The target was glutamine amidotransferase.

Target sequence: MTQPRVLVVNNKTLSLPQLRKRFEDFGAATDVVSSTEVPAKLNGSHQAIVLSGTKVRAYDTEYYKPLIDLVMTSDVPVFGICGGMQIIAVSQGAELAEGQQRVGGHEAEVDKSEPLFTFVKPTVTVFHRHTLYLQAAPAGFRSIGRSDHAPVEFLRSDDGRIFGSQAHLEFRDDGREILRGFAQLFL

Starting minibinder sequence: MKLTDEQKDAFIELLFDMQDDLLETVEEKDPKAYEEAKKILQKADVTKDAKEFLKKLDKLEKKYPKEISPIVKENEKEINYFKKLVN

The two are predicted to dock like this:
């Protein structure tokens, strides 16, 4: 009996305990590394990678190069939360722009044909705290959720391995159920 | 006493606002005060009432008044809202 392990890349988020608890409640173990201390490769040690939100140099792909390299070369599922999604998307050519700050619960429409959204209704309410917005999905990715505020609320790579959310899914019931959809890939 | 979803959102927002204030005004000047405050913010359980957080915050302010009182003042409307709600 082997418990799946999630590598949680902490980008100095306040909500690290809540993010870990979500995956631990699903039955996974979590190990934490900082974004500047990621291993070059997993060697089978972890079955998924999750990137936390960040206030630190989110648009700086040189600063995050080891993390980006790990994410793009690993064969496990990956999920980027808020700034974590932005790190991945910008590394692949996406543009960020300032918009109106969103704080608290906001609705988004999700593509129910996506397995990520198995456990939620087509309209979700998720927690936001951000001022930067992805303008479009980068090449090799597609938007799988949107709102009147944002064309990219949820992101998926074309091969179905890498996901992102602008919302902080470590909060609210819908956030939990979306992360449960992700966890099905490695439980 | 369960918080509503909107009250939980407001509590989470308060914690993030205070963390931002700590990073801006305390981390470099007093790393010890910063680390103690960060621990209190991270241990706050948004799924329960805010009572334990508010007690710890008051104690922290008394220990580090120069560093913490400006942050409490900046967020006092929200802090007072939760003080009334839990008492």
């Amino acid at each position: 009996m082997t418990q799946p392990r999630v590598l949680v890349v902490n980008n100095k988020t306040l909500s690290l305990p809540q993010l870990r608890k979500r995956f631990e409640d699903f039955g996974a173990a979590t190990d934490v590394v900082s974004s500047t201390e990621v291993p070059a490769k997993l060697n089978g040690s972890h079955q998924a990678i999750v990137l936390s939100g960040t206030k630190v140099r989110a648009y700086d792909t040189e600063y995050y190069k080891p993390l980006i390299d790990l994410v793009m070369t690993s064969d496990v599922p990956v999920f980027g939360i808020c700034g974590g999604m932005q790190i991945i998307a910008v590394s692949q050519g996406a543009e960020l722009a300032e918009g109106q700050q969103r704080v608290g619960g906001h609705e988004a429409e999700v593509d129910k044909s996506e397995p990520l959204f198995t456990f939620v209704k087509p309209t979700v309410t998720v927690f936001h705290r951000h001022t930067l917005y992805l303008q479009a999905a980068p090449a090799g990715f597609r938007s799988i959720g949107r709102s009147d505020h944002a064309p990219v609320e949820f992101l998926r790579s074309d091969d179905g391995r890498i996901f992102g959310s602008q919302a902080h899914l470590e909060f609210r019931d819908d956030g939990r159920e979306i992360l449960r959809g992700f966890a099905q890939l490695f439980l | 006493m369960k918080l509503t979803d909107e009250q939980k959102d407001a509590f989470i927002e308060l914690l993030f606002d205070m963390q931002d204030d700590l990073l801006e005004t305390v981390e470099e000047k007093d790393p010890k005060a910063y680390e103690e405050a960060k621990k209190i913010l991270q241990k706050a359980d948004v799924t329960k009432d805010a009572k334990e957080f508010l007690k710890k915050l008051d104690k922290l302010e008394k220990k580090y008044p120069k560093e913490i009182s400006p942050i409490v003042k900046e967020n006092e409307k929200e802090i007072n809202y939760f003080k009334k709600l839990v008492n």

All structures and changes in binding described here were computed from predicted interfaces, not measured.

The first design made the replacement Gln19→Asp in helix 1 of the binder, where the glutamine had rested against target Leu14. It was predicted to bind more tightly than the starting sequence and became the baseline. Asp19 kept the leucine contact and added a salt bridge to target Lys55, a pairing of opposite charges that probably explained the gain.

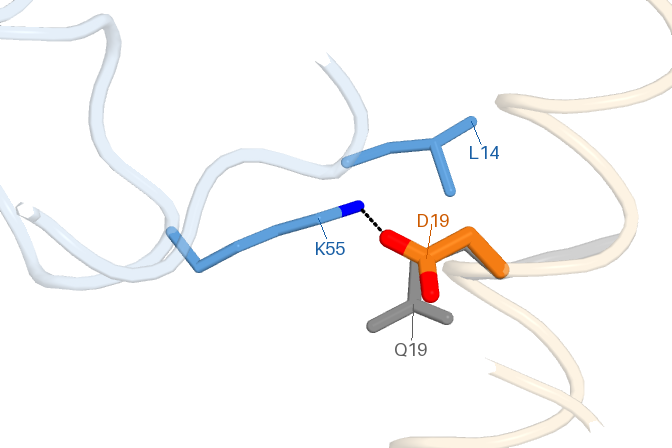
Gln19→Asp beside target Leu14 and Lys55, with the old side chain in gray, the new one in orange and target residues in blue. Dashes in these pictures mark polar contacts in a single prediction; the discussion ignores those that don't recur across predictions.

Asp5→Pro changed a residue near the start of helix 1 that lay against target Arg172 and formed a salt bridge with it. The modelled interface deteriorated, and Asp5 was retained. Proline only grazed the arginine. The loss of close contact may have been responsible, as may the constraint that proline's ring places on the backbone.

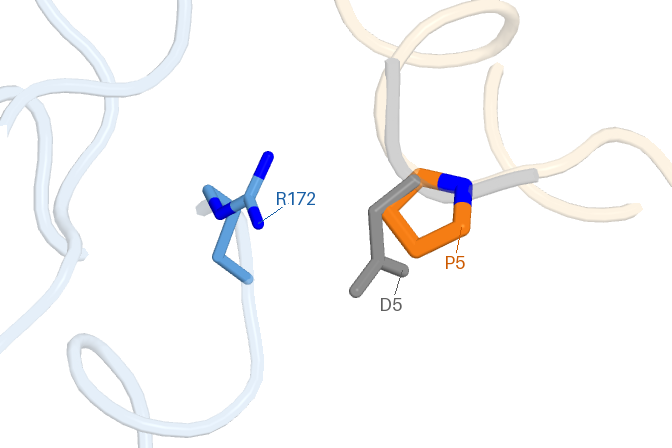
Asp5→Pro beside target Arg172.

Glu13→Arg reversed a charge in helix 1. The glutamate touched target Val103, although its starting salt bridge to target Arg129 was absent from the baseline. The replacement was predicted to be neutral and was not kept. Arginine also touched Val103, suggesting that the hydrocarbon portion of either side chain could serve, whatever the charge at its tip.

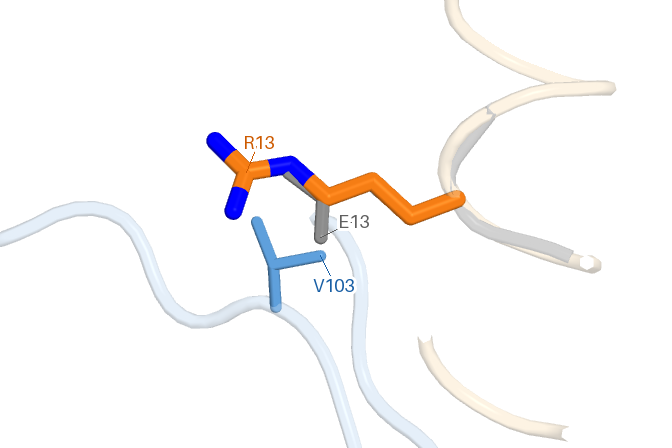
Glu13→Arg next to target Val103.

In helix 2, Lys38→Arg replaced a lysine that only brushed the target loop at Lys12, Thr13 and Leu14. This design scored above the baseline and took its place. Arg38 formed a hydrogen bond to the backbone of target Lys12, while binder Gln42 gained one to the backbone of target Leu14. Since the charge was unchanged, the benefit probably came from arginine's longer reach and its broad, hydrogen-donating guanidinium group.

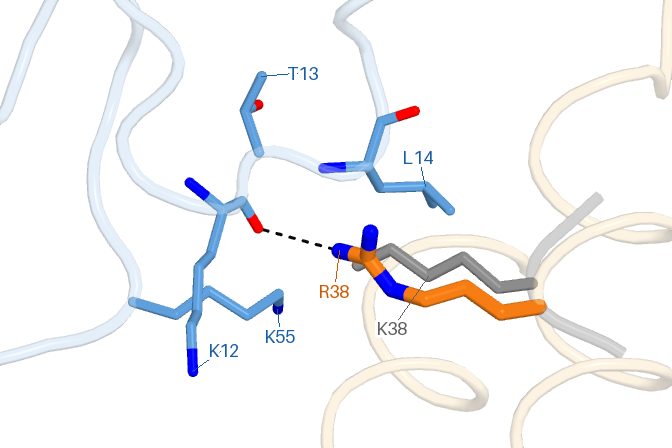
Lys38→Arg with target Lys12, Thr13, Leu14 and Lys55.

Glu6→Tyr put an aromatic ring at a helix 1 position that had made only glancing contact with target Arg172. Predicted binding was essentially unchanged, so Glu6 stayed. The tyrosine found no lasting partner on the target, and the position appeared too peripheral for the larger side chain to help.

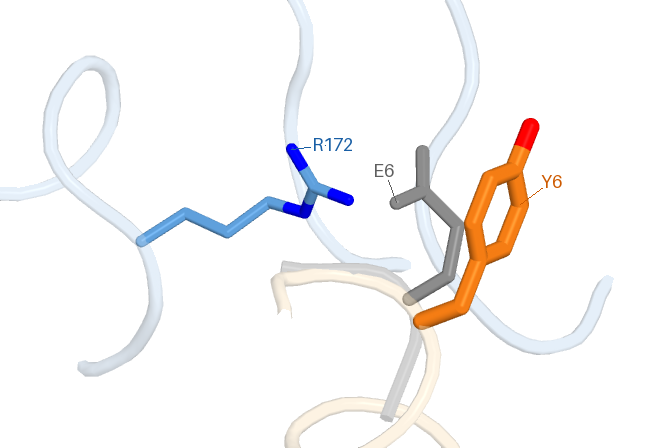
Glu6→Tyr shown with target Arg172.

Ile12→Leu moved the branch point of a helix 1 side chain that nestled against target Phe127 and Phe171. The design scored about level with the baseline and was set aside. Leucine met the same aromatic rings, which suggested that this hydrophobic patch accepted either shape of aliphatic side chain.

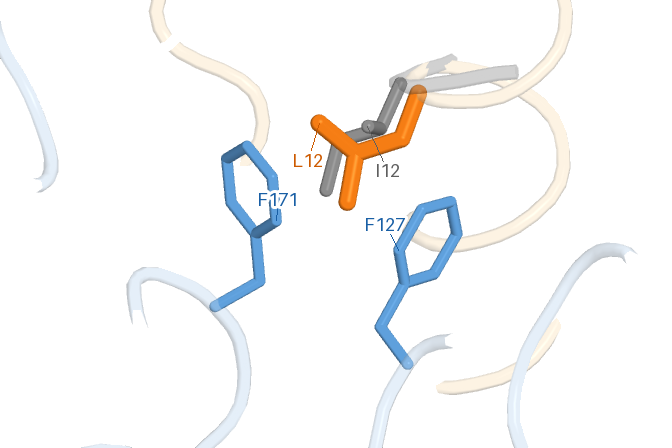
Ile12→Leu beside target Phe127 and Phe171.

Arg38→Trp exchanged the helix 2 arginine, hydrogen-bonded to the backbone of target Lys12, for a bulky aromatic residue. The replacement was predicted to be deleterious, and Arg38 remained. Tryptophan leaned on Lys12 without making the hydrogen bond. Binder Asp20 also lost its salt bridge to target Lys55, and binder Gln42 its bond to the backbone of target Leu14. Surface contact from a ring apparently could not compensate for these polar interactions.

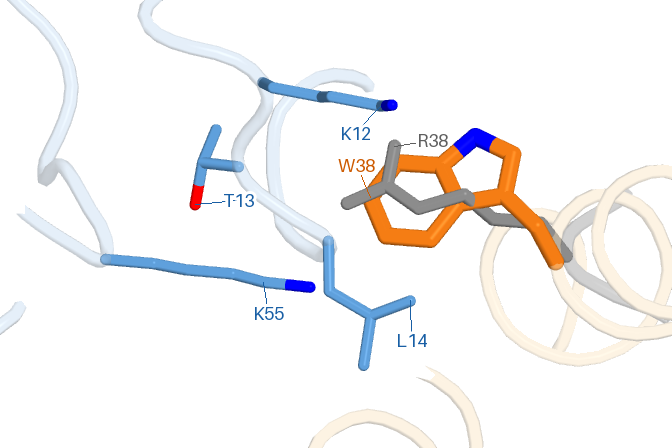
Arg38→Trp with target Lys12, Thr13, Leu14 and Lys55.

Lys48→Leu removed a charge from a binder loop, at a position with no persistent contact with the target. The modelled interface improved, and this design became the baseline. Leu48 did not engage the target either, but binder Asp45 gained contact with target Leu14 and Ser15, including a hydrogen bond to the serine. Meanwhile, binder Gln42 lost a hydrogen bond to the backbone of target Thr13. The benefit was presumably indirect, perhaps a shift in how helix 2 sat, though the contacts did not reveal how leucine caused it.

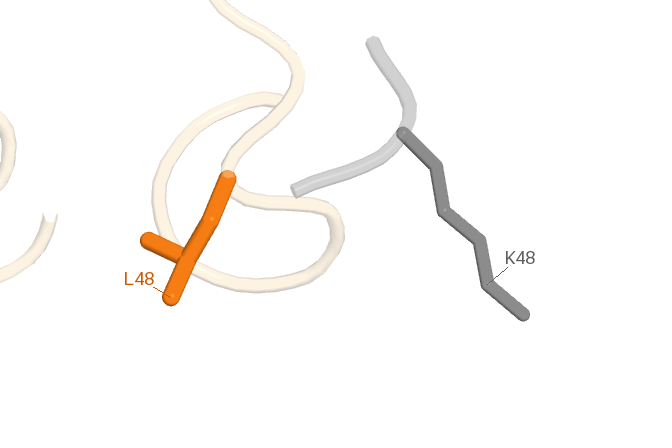
Lys48→Leu with the old binder laid onto the new pose and no target residue near enough to draw.

Asp45→Glu lengthened a helix 2 side chain that touched target Leu14, Ser15 and Phe171 and hydrogen-bonded to the serine. The predicted effect was neutral, and the baseline kept Asp45. Glutamate preserved all these interactions, so the site seemed to have room for an extra methylene group. Binder Arg38 and Leu41 also gained contact with target Leu14, without evident benefit.

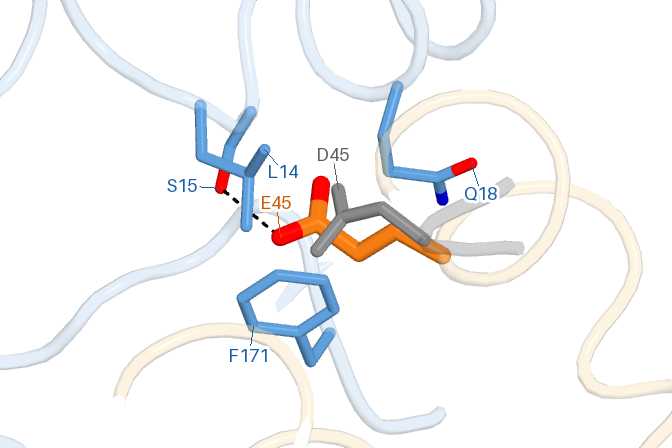
Asp45→Glu among target Leu14, Ser15, Gln18 and Phe171.

Asp5→Asn replaced the helix 1 aspartate that lay against target Arg172 and paired with its charge. This design scored about the same as the baseline and was not carried forward. Asparagine, similar in size but uncharged, stayed against the arginine without a salt bridge. The bridge therefore looked dispensable, and the earlier penalty for proline more likely reflected lost contact or an altered backbone.

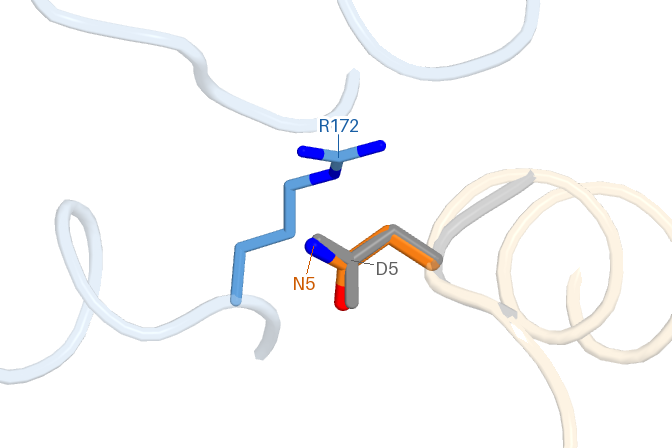
Asp5→Asn beside target Arg172.

Ile12→Pro altered the helix 1 residue seated against target Phe127 and Phe171. The design was predicted to bind far more weakly and was discarded. The binder could no longer be placed reliably on the target, so no new contacts could be read. Proline lacks the backbone amide hydrogen needed within a helix, and it probably distorted helix 1 where isoleucine and leucine had both fitted.

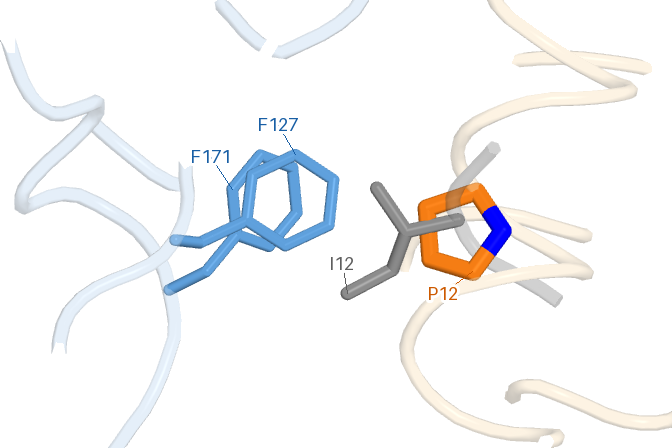
Ile12→Pro with target Phe127 and Phe171.

Asp9→Asn neutralized a helix 1 residue that touched target Gly104 and Phe127, hydrogen-bonded to the backbone of target Gly105 and formed a salt bridge with target Arg172. It scored far below the baseline, and Asp9 was retained. The prediction gave no trustworthy binding arrangement. Because the two side chains are nearly the same size, the carboxylate itself was probably needed, both to accept the backbone hydrogen bond and to pair with the arginine. The same replacement had been tolerated at binder position 5, where the aspartate had no such backbone partner.

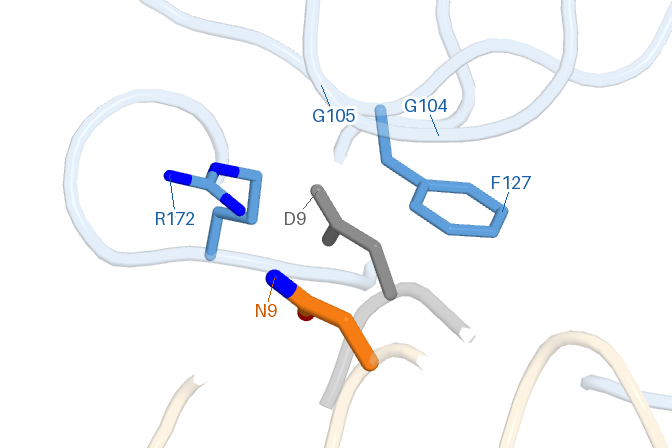
Asp9→Asn with target Gly104, Gly105, Phe127 and Arg172.

Arg38→Glu reversed a charge in helix 2. In this baseline, the arginine hydrogen-bonded to the backbone of target Lys12 and Thr13 while sitting near the like charge of target Lys55. The modelled interface deteriorated, so the arginine stayed. Glutamate lost those bonds and merely skimmed target Leu14. It cannot donate hydrogen bonds to backbone carbonyls, and that loss seemingly outweighed any relief of charge repulsion.

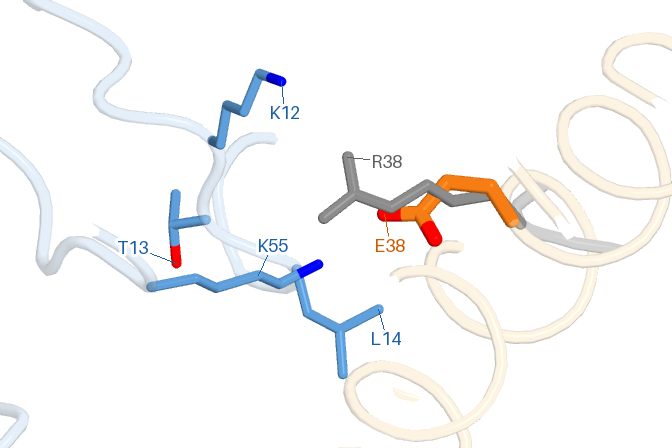
Arg38→Glu with target Lys12, Thr13, Leu14 and Lys55.

Asp19→Leu placed a hydrophobic side chain in helix 1, where aspartate had touched target Leu14 and paired with target Lys55. The replacement was predicted to be strongly deleterious and was rejected. Leu19 still met Leu14 but could not form the salt bridge. Elsewhere, binder Leu23 lost contact with target Lys55, binder Arg38 its hydrogen bond to target Lys12, and binder Asp45 its close fit against target Ser15. Aspartate had now outscored both glutamine and leucine, suggesting that its charge helped hold the surrounding interface in position.

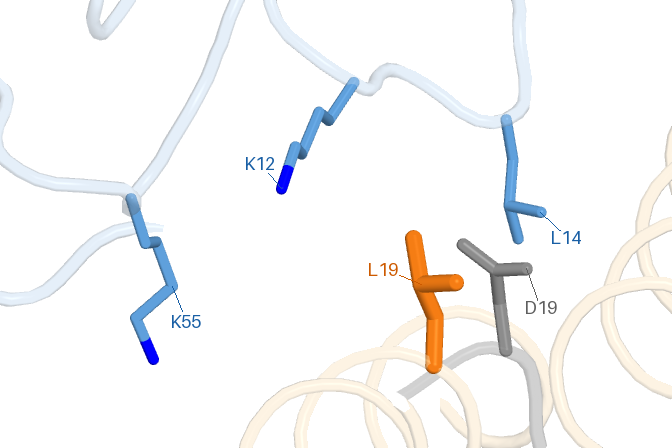
Asp19→Leu near target Lys12, Leu14 and Lys55.

Asp45→Pro changed the helix 2 residue that rested against target Leu14, Ser15 and Phe171 and hydrogen-bonded to the serine. The modelled interface held roughly steady, and the baseline was left as it was. Proline kept contact with Leu14 and Phe171 but lost Ser15, while the backbone hydrogen bond made by binder Gln42 moved from target Leu14 to Thr13. The serine bond thus seemed inessential, and proline may have been tolerated because the position lay near the end of its helix.

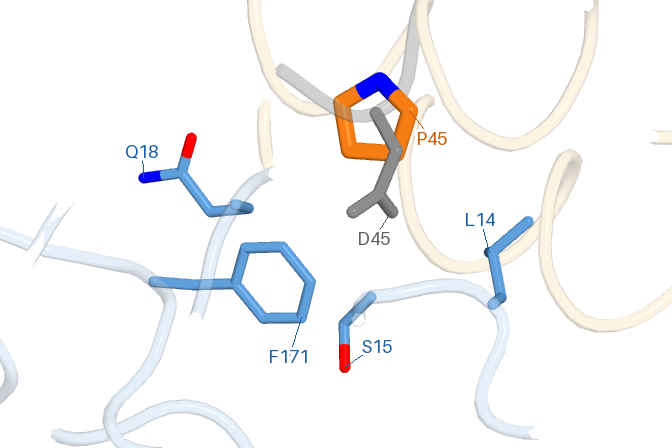
Asp45→Pro among target Leu14, Ser15, Gln18 and Phe171.

Phe16→Tyr added a hydroxyl group to the helix 1 ring lying against target Leu14, Arg129 and Phe171. The design was predicted to bind about as tightly as the baseline, and Phe16 was kept. Tyrosine preserved those contacts, reached target His168 and hydrogen-bonded to target Ser15. The cost of stripping water from the hydroxyl may have cancelled the value of the new interactions.

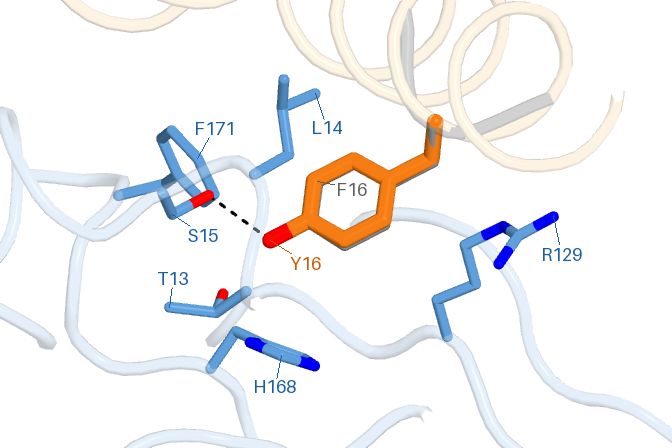
Phe16→Tyr with target Thr13, Leu14, Ser15, Arg129, His168 and Phe171.

The best design overall carried Gln19→Asp, Lys38→Arg and Lys48→Leu. It scored far above the starting design, and its interface was predicted with confidence.

Final sequence: MKLTDEQKDAFIELLFDMDDDLLETVEEKDPKAYEEARKILQKADVTLDAKEFLKKLDKLEKKYPKEISPIVKENEKEINYFKKLVN

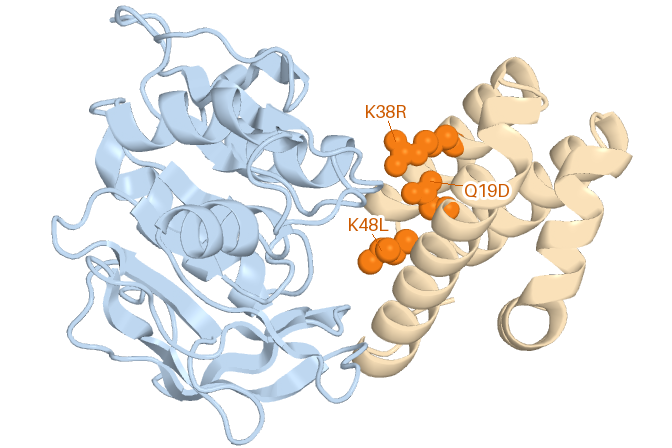
The whole final complex, with the target in pale blue, the binder in pale orange and the side chains that differ from the start as orange spheres.

Against this target, the predictions favored a binder whose first helix combined acidic and hydrophobic side chains. The clearest requirements were aspartate at position 9, facing target Gly105 and Arg172, and aspartate at position 19, facing target Lys55. Between them, an aliphatic residue at position 12 (Ile or Leu) met target Phe127 and Phe171, and an aromatic one at position 16 (Phe or Tyr) met target Leu14, Arg129 and Phe171. Binder Asp17 and Asp20 formed salt bridges to target Arg129, with Asp20 also reaching Lys55, although neither was tested by replacement.

On helix 2, the predictions favored arginine at position 38, hydrogen-bonded to the backbone of target Lys12 and Thr13. Binder Gln42, Asp45 and Val46 extended the interface along the target from Leu14 to Lys21, and leucine was preferred to lysine at loop position 48, apparently for indirect reasons. Binder positions 6, 13 and 45 tolerated the replacements tried, and position 5 accepted asparagine. The changes to avoid were removing the carboxylate at position 9 or 19, putting proline at position 5 or especially 12, and trading the backbone hydrogen bonding of Arg38 for aromatic bulk or a negative charge.